Side-chain swaps in a nanobody against an FeS cluster biogenesis protein

The target was an FeS cluster biogenesis domain-containing protein from Paenibacillus, possibly a single domain of it. Its site combined strands, loops and a helical stretch, with several aromatic side chains.

Target sequence: MQITMTDGAVEQIKNKLPAGDGELKLAFDTEDCGCAVTGVPTLWITDRPNKQDVRAEGTPIPVWYDKHHELYFEDRMTLDYEPSRGDFVLKSRGQIYNAKMRLVDKRQQH

Starting nanobody (VHH): QVKLQESGGGLVQPGESLTLSCAVSVRLESINRVGWYRQAPGKQREMVASIGRLGTTHYLDSVKGRFTVSRDNTKNTVKLQMNSLKPEDTAIYYCNAIMFSDSRLREYWGQGTQVTVSS

Predicted structure:
């Protein structure tokens, strides 16, 4: 999976994740219903990638995602940042996956 | 609620063909991706083929060139054409649909259809 990061997105991530302090993950913030998986795309800061995590291609900052989530997305996506709202935007040419995506620090929450 | 109904499974000999069909209860244009998964006894469920709203397809390496996934928006169906079937293709085949609504992923599954390729 290829992700293009805009300059604004790169700057915002670097402000919150200095090099060497953790890993960036594209994840789902799931709701437990005991049925099929549901969730909202979210950016997480984690201590380290899990065994099933793989690296997205074409990112100036390494981005991990769960290999099993690859089919939820598209082959080519853009991670953007909207400074007027302070939100990340995950999109493709054909759709917006999340226009109000948060960067959440998950370190010490696990 | 999106409902999925698989059909077209059965018992076949090696080298034969089957067509699986997945009927979708909503307009396919509102579904981001429809996938075919399979699960053999004692194994994990695995993706076999999928097709996105814009027609992008993905295949498990072991089925490339033998299986073809397609969609028909007018009939609200997704089909899996399975050619040159092998005993290792024996499994329950599940239809899966992924929909993003209001930035939320929702995932739906059918009940499955059995495919058995005799050895």

Numbering runs sequentially along each chain, without an antibody scheme. Nothing was measured in the lab: all structures and outcomes were computed.

At the start, the binder's CDR3 loop lay against target F28, Y72 and Y97 and bonded to the backbone at V37 and G39. CDR1, CDR2 and framework M47 gathered around target L71. Each variant was built on the current lead, the best design so far. Swapped residues always belong to the binder, and their contact partners to the target.

1. The first variant combined S50D, S103P and L105I. S50 grazed target L71, S103 rested on N98, and L105 packed against F28 and Y72 while pairing backbones with G39. Introduced into the starting design, the swaps produced a predicted loss in binding. No reliable pose emerged. Proline and a beta-branched isoleucine may have distorted CDR3.

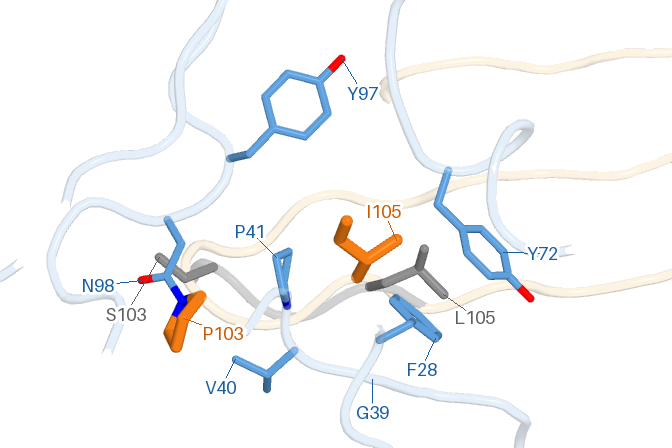
L105I and S103P near target F28, Y72 and N98, with old side chains gray, new ones orange and target residues blue. In every panel, a dashed line is a polar contact in that particular model; the text follows the consensus of the predictions, so the two can differ.

2. S103Q, R104Q and L105N replaced the CDR3 stretch touching target N98, V40, F28 and Y72, including R104's salt bridge to E31. Carrying them, the binder was predicted to attach less firmly. Its placement was uncertain. Three amides offered neither the charge nor the hydrophobic surface, a plausible cost.

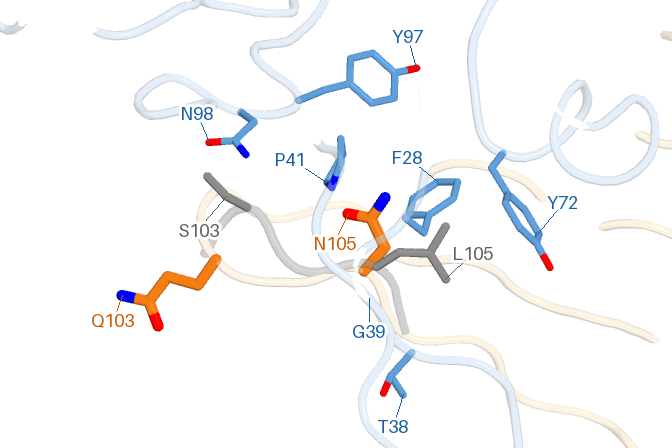
L105N and S103Q, laid onto the earlier pose, near target F28, Y72 and N98.

3. Consider H58K and S103G, where H58 in CDR2 leaned on target L71 and S103 on N98. The pair tended to worsen predicted binding. No new contacts could be trusted. Glycine may have loosened CDR3, though neither swap was isolated.

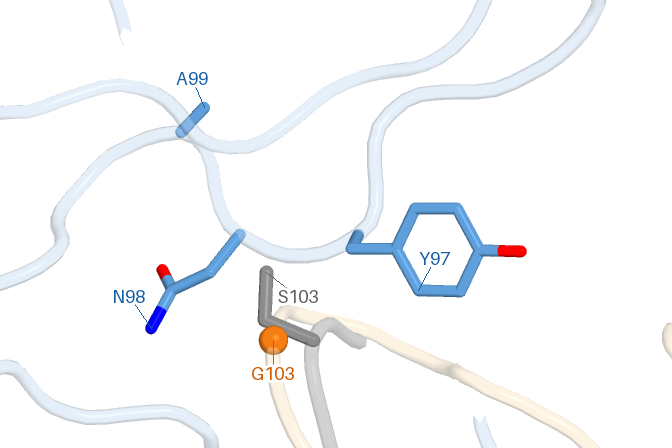
S103G beside target Y97, N98 and A99.

4. I98L and S103T altered CDR3 residues lying against target Y72 and N98, respectively. Introduced into the current lead, they lowered predicted binding. The binder found no settled position. Both swaps were conservative, so exact shape may matter here.

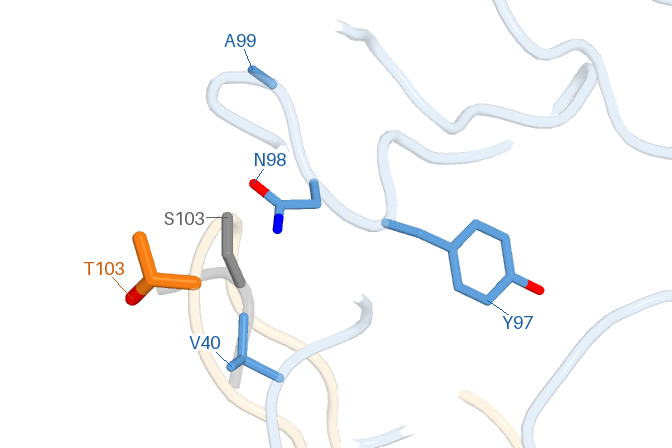
S103T near target V40, Y97 and N98.

5. Next came R33V, T56S and I98V. R33 in CDR1 packed on target L71 and hydrogen-bonded to its backbone, T56 brushed D75, and I98 met Y72. With these swaps, the binder was expected to hold less firmly. The pose was unresolved. Valine cannot supply arginine's side-chain hydrogen bond, and both valines shortened the reach toward the helix, which may explain the loss.

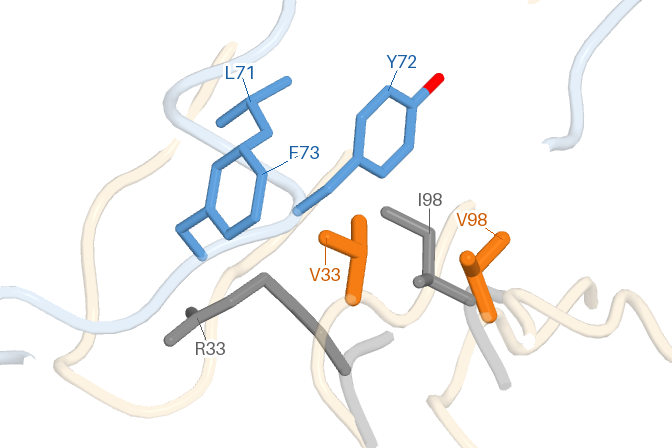
R33V and I98V near target L71, Y72 and F73.

6. Take R33Y, S103D and L105F, at residues contacting target L71, N98 and the F28–Y72 pair, respectively. Together they weakened modelled binding. No dependable complex formed in the prediction. The new rings may have fitted poorly where flexible chains had lain.

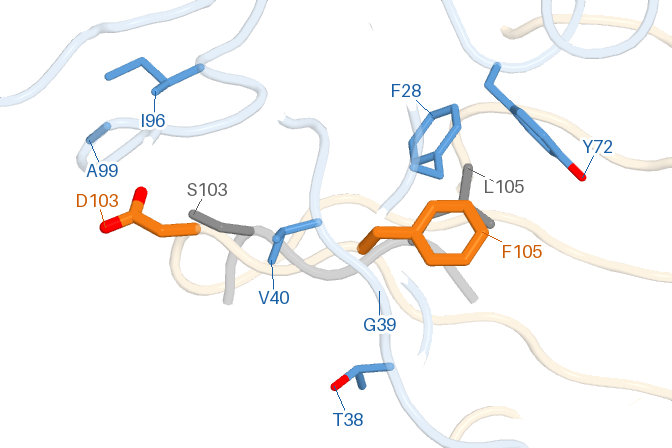
L105F and S103D near target F28, G39 and Y72.

7. This variant carried H58Y, F100R and R104H. H58 touched target L71, F100 nestled against F28, P41 and Y97, and R104 paired with E31. The swaps produced a computed loss in binding, leaving the pose in doubt. Arginine probably suited the nonpolar patch around F100 badly.

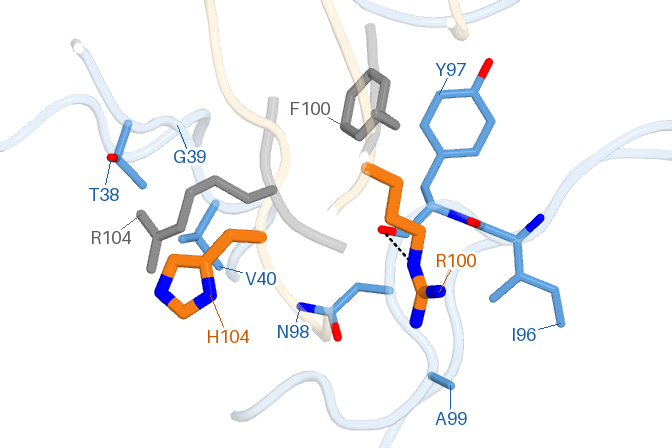
F100R and R104H near target V40, Y97 and N98.

8. R33K, F100T and R104V changed the residue bonded to target L71, the ring against Y97 and the partner of E31. Carrying all three, the binder was predicted to attach more weakly. It could not be placed with confidence. Losing both an aromatic ring and a salt bridge was a likely burden.

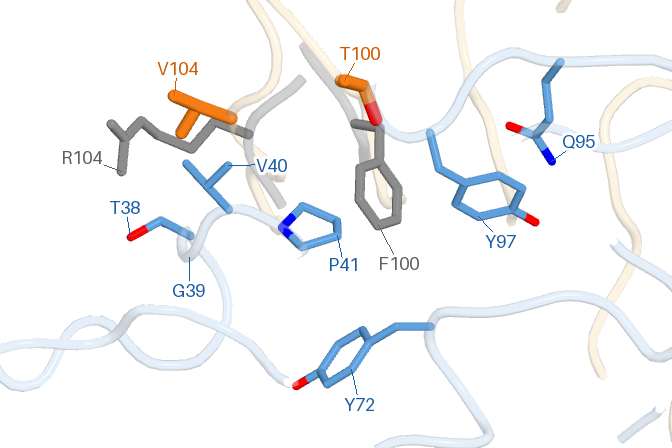
F100T and R104V near target V40, P41 and Y97.

9. Consider N32P, R53Y and L105M. N32 hydrogen-bonded to target Q95, R53 to the G94 backbone, and L105 lay against F28 and Y72. The set tended to worsen predicted binding, and its contacts were indeterminate. Proline cannot donate a hydrogen bond, which may have mattered. The starting design remained the current lead.

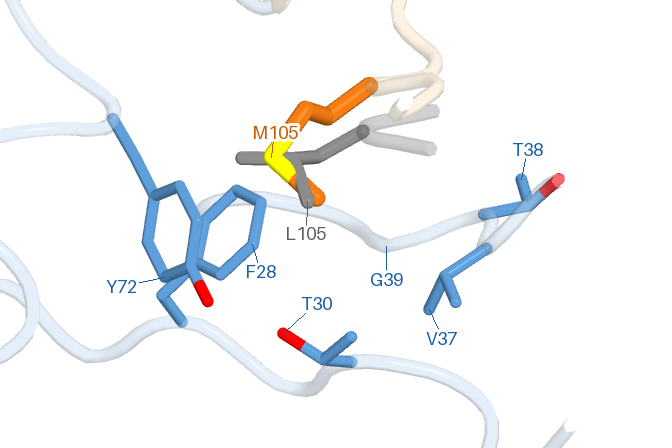
L105M near target F28, T38 and Y72.

10. H58K was paired with E107H. H58 rested on target L71, and E107 in CDR3 made a backbone hydrogen bond with V37. Introduced into the current lead, the swaps produced a predicted gain in binding, and both were carried forward. K58 still touched L71 and added a salt bridge to target E70, while H107 packed against Y72. Charge pairing and ring packing could each have helped. H58K had also appeared in variant 3, so either S103G was the trouble there or lysine needed H107 alongside it.

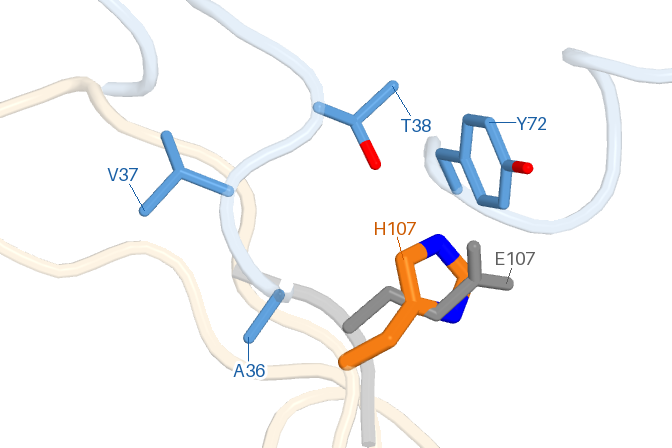
E107H near target A36, V37 and Y72.

11. L54D, F100L and R106E followed. L54 skimmed target E74, F100 contacted F28, P41, Y72 and Y97, and R106 lay on V37. With these swaps, the binder was expected to attach far less firmly. No credible pose remained. Aspartate may have repelled E74, and leucine lacks phenylalanine's broad, flat face.

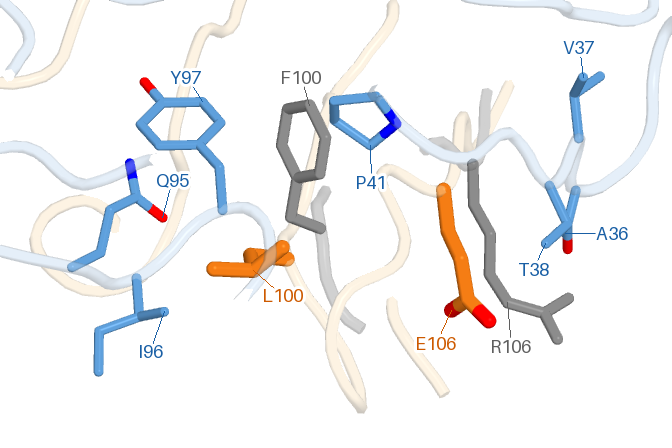
F100L and R106E near target V37, P41 and Y97.

12. Take N32H, F100N and R104Y, replacing the hydrogen-bond partner of target Q95, the ring in the aromatic patch and a contact with V40. They worsened predicted binding greatly, and the docking was unclear. A small polar asparagine was probably a poor substitute for that ring.

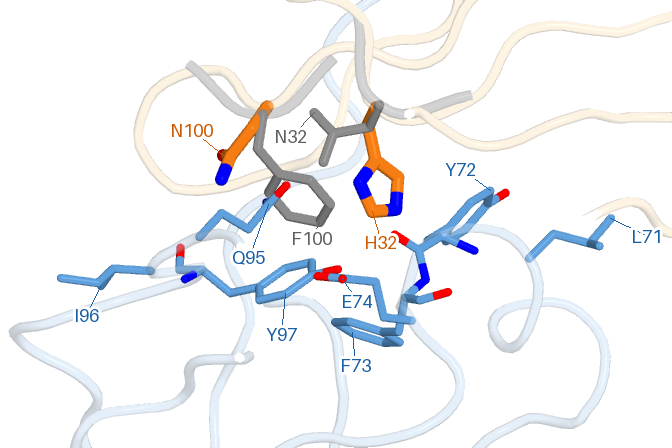
F100N and N32H, laid onto the earlier pose, near target Y72, Q95 and Y97.

13. The swaps here were S50I, S103W and H107Y. S50 lightly touched target L71, S103 met N98 and hydrogen-bonded to the Y97 backbone, and H107 leaned on Y72. The combination produced a predicted loss in binding, with no firm placement. Each swap added bulk, so crowding was possible.

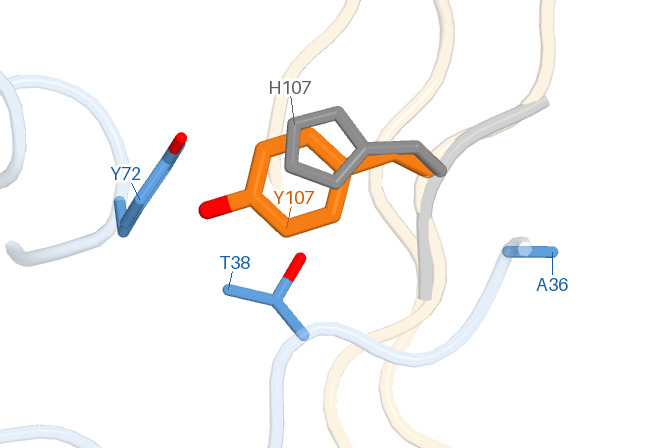
H107Y, laid onto the earlier pose, near target A36, T38 and Y72.

14. R53K, T57I and R106Y came together. R53 now hydrogen-bonded to target Q95, T57 had no lasting contact, and R106 packed on V37. Carrying them, the binder was predicted to attach more firmly, and this variant became the current lead. K53 only grazed Q95, I57 still had no steady partner, and Y106 kept the V37 contact. A ring may suit valine's nonpolar surface, but the contacts did not clearly explain the gain.

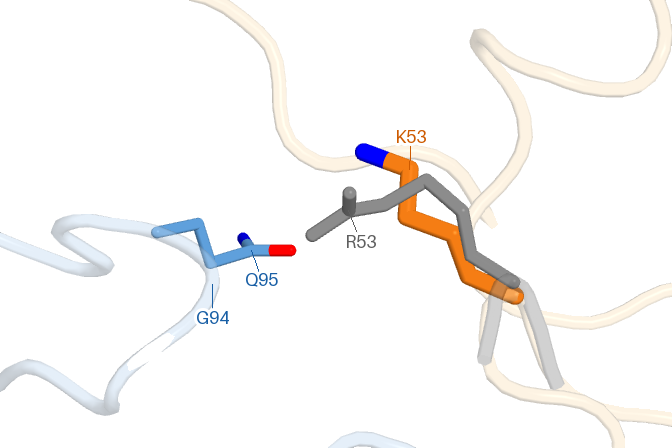
R53K beside target G94 and Q95.

15. Consider S50A and L105V. S50 sat at the edge of target L71, while L105 packed against F28, T38 and Y72 and paired backbones with T38 and G39. The swaps sharply worsened modelled binding, leaving no trustworthy pose. Every replacement for L105 had accompanied a loss, suggesting a close fit to leucine's shape, although the same was true of S50 replacements.

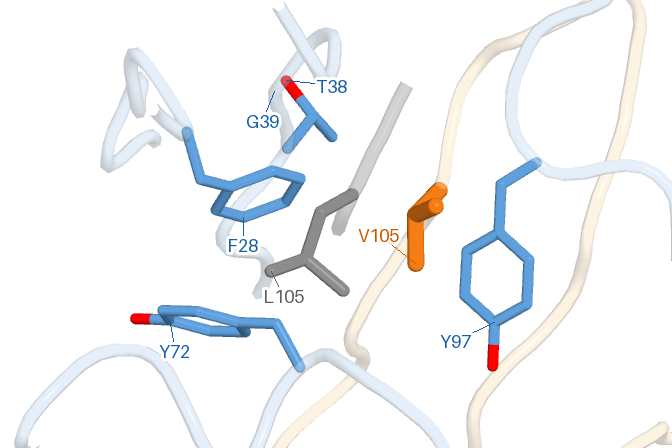
L105V near target F28, T38 and Y72.

16. R33K, L54P and I98V altered the bond to target L71's backbone, a faint contact with E74 and packing against Y72. Introduced into the current lead, they produced a large predicted loss in binding. The arrangement was unresolved. Lysine keeps the charge but lacks arginine's flat hydrogen-bonding group, and proline may have bent CDR2.

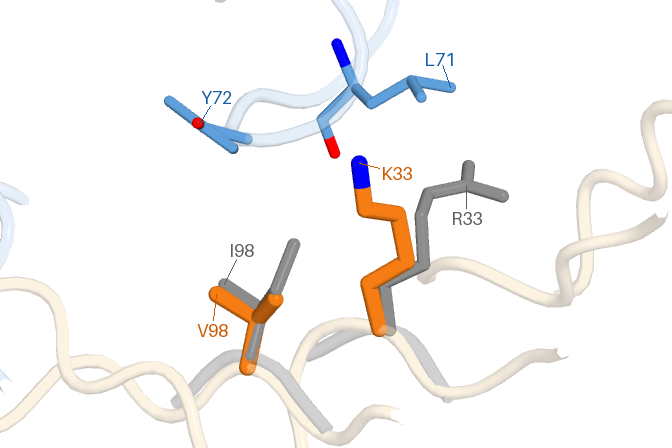
R33K and I98V, laid onto the earlier pose, near target L71 and Y72.

17. R33I was combined with H107R. R33 held target L71, while H107 packed on Y72 and hydrogen-bonded to T38, Y72 and the A36 backbone. So altered, the binder was expected to attach much more weakly. Its position could not be established. Disturbing two sets of hydrogen bonds at once was a plausible cause.

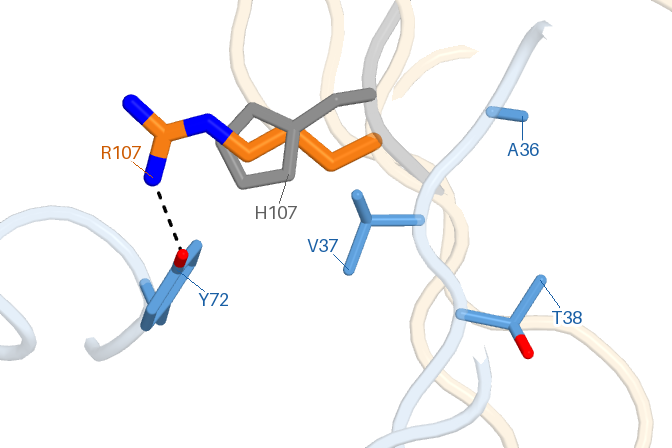
H107R near target A36, T38 and Y72.

18. Take N32D and S50W, where N32 bonded to target Q95 and S50 just reached L71. The pair severely reduced predicted binding, and no convincing pose appeared. Aspartate lacks asparagine's donor group, and tryptophan may have been too large.

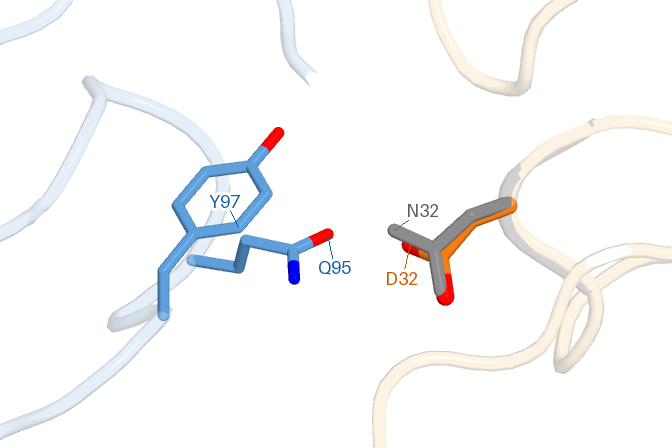
N32D, laid onto the earlier pose, near target Q95 and Y97.

19. L28I and I31L in CDR1 joined G52S in CDR2. None of the old residues touched the target steadily. Introduced into the current lead, the swaps produced a large predicted gain in binding and were kept. S52 hydrogen-bonded to target E74, as did the backbones of binder K53 and L54, and L54 also packed against it. I28 and L31 still had no steady contact. CDR2 seemingly cradled the carboxylate with several donors, though the CDR1 swaps may have helped indirectly.

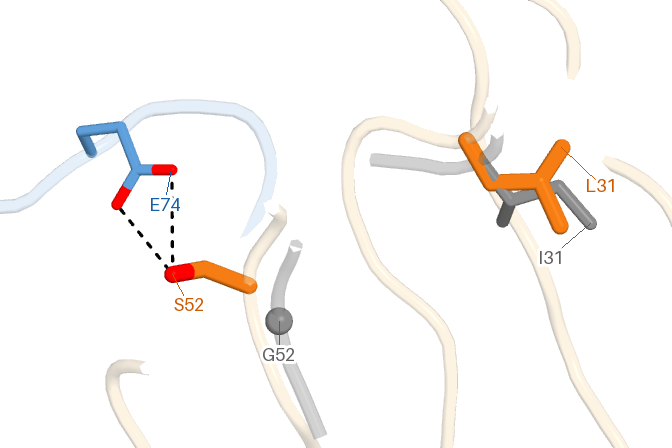
G52S and I31L, with target E74.

Variant 19 was the best overall, carrying L28I, I31L, G52S, R53K, T57I, H58K, R106Y and E107H. It was predicted to bind far better than the start, with moderate confidence in the modelled interface.

Final sequence: QVKLQESGGGLVQPGESLTLSCAVSVRIESLNRVGWYRQAPGKQREMVASISKLGTIKYLDSVKGRFTVSRDNTKNTVKLQMNSLKPEDTAIYYCNAIMFSDSRLYHYWGQGTQVTVSS

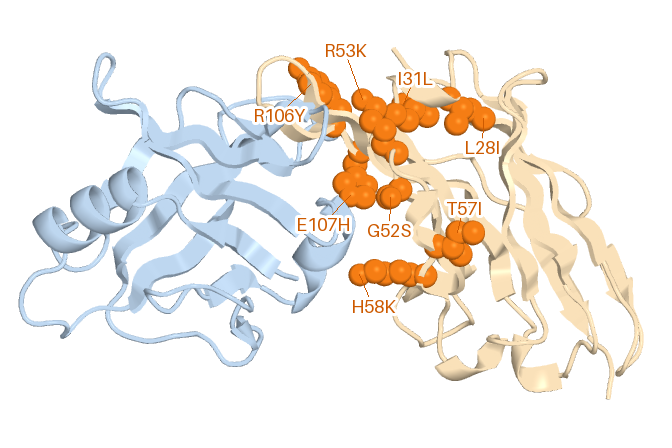
The final complex, with the target pale blue, the binder pale orange and side chains differing from the start as orange spheres.

The predictions favor a hydrophobic CDR3 core: binder F100 against target F28, P41, Y72, F73 and Y97, with I98 and L105 also meeting Y72. Around it, they favor a small S103 at target N98, Y106 on V37 and H107 on Y72, with backbone pairing to A36, T38 and G39.

At the polar rim, they favor binder N32 bonding to target Q95 and R33 to the L71 backbone. The target's acidic residues were matched by positive charges and donors: binder R104 for E31, K58 for E70 and D75, and S52 with the neighboring CDR2 backbone for E74.

The predictions argue against replacing binder N32, R33, S50, I98, F100, S103, R104 or L105, even with similar side chains, and against new prolines or acidic residues at the interface. Since no variant made just one swap, each single-position preference remains an inference.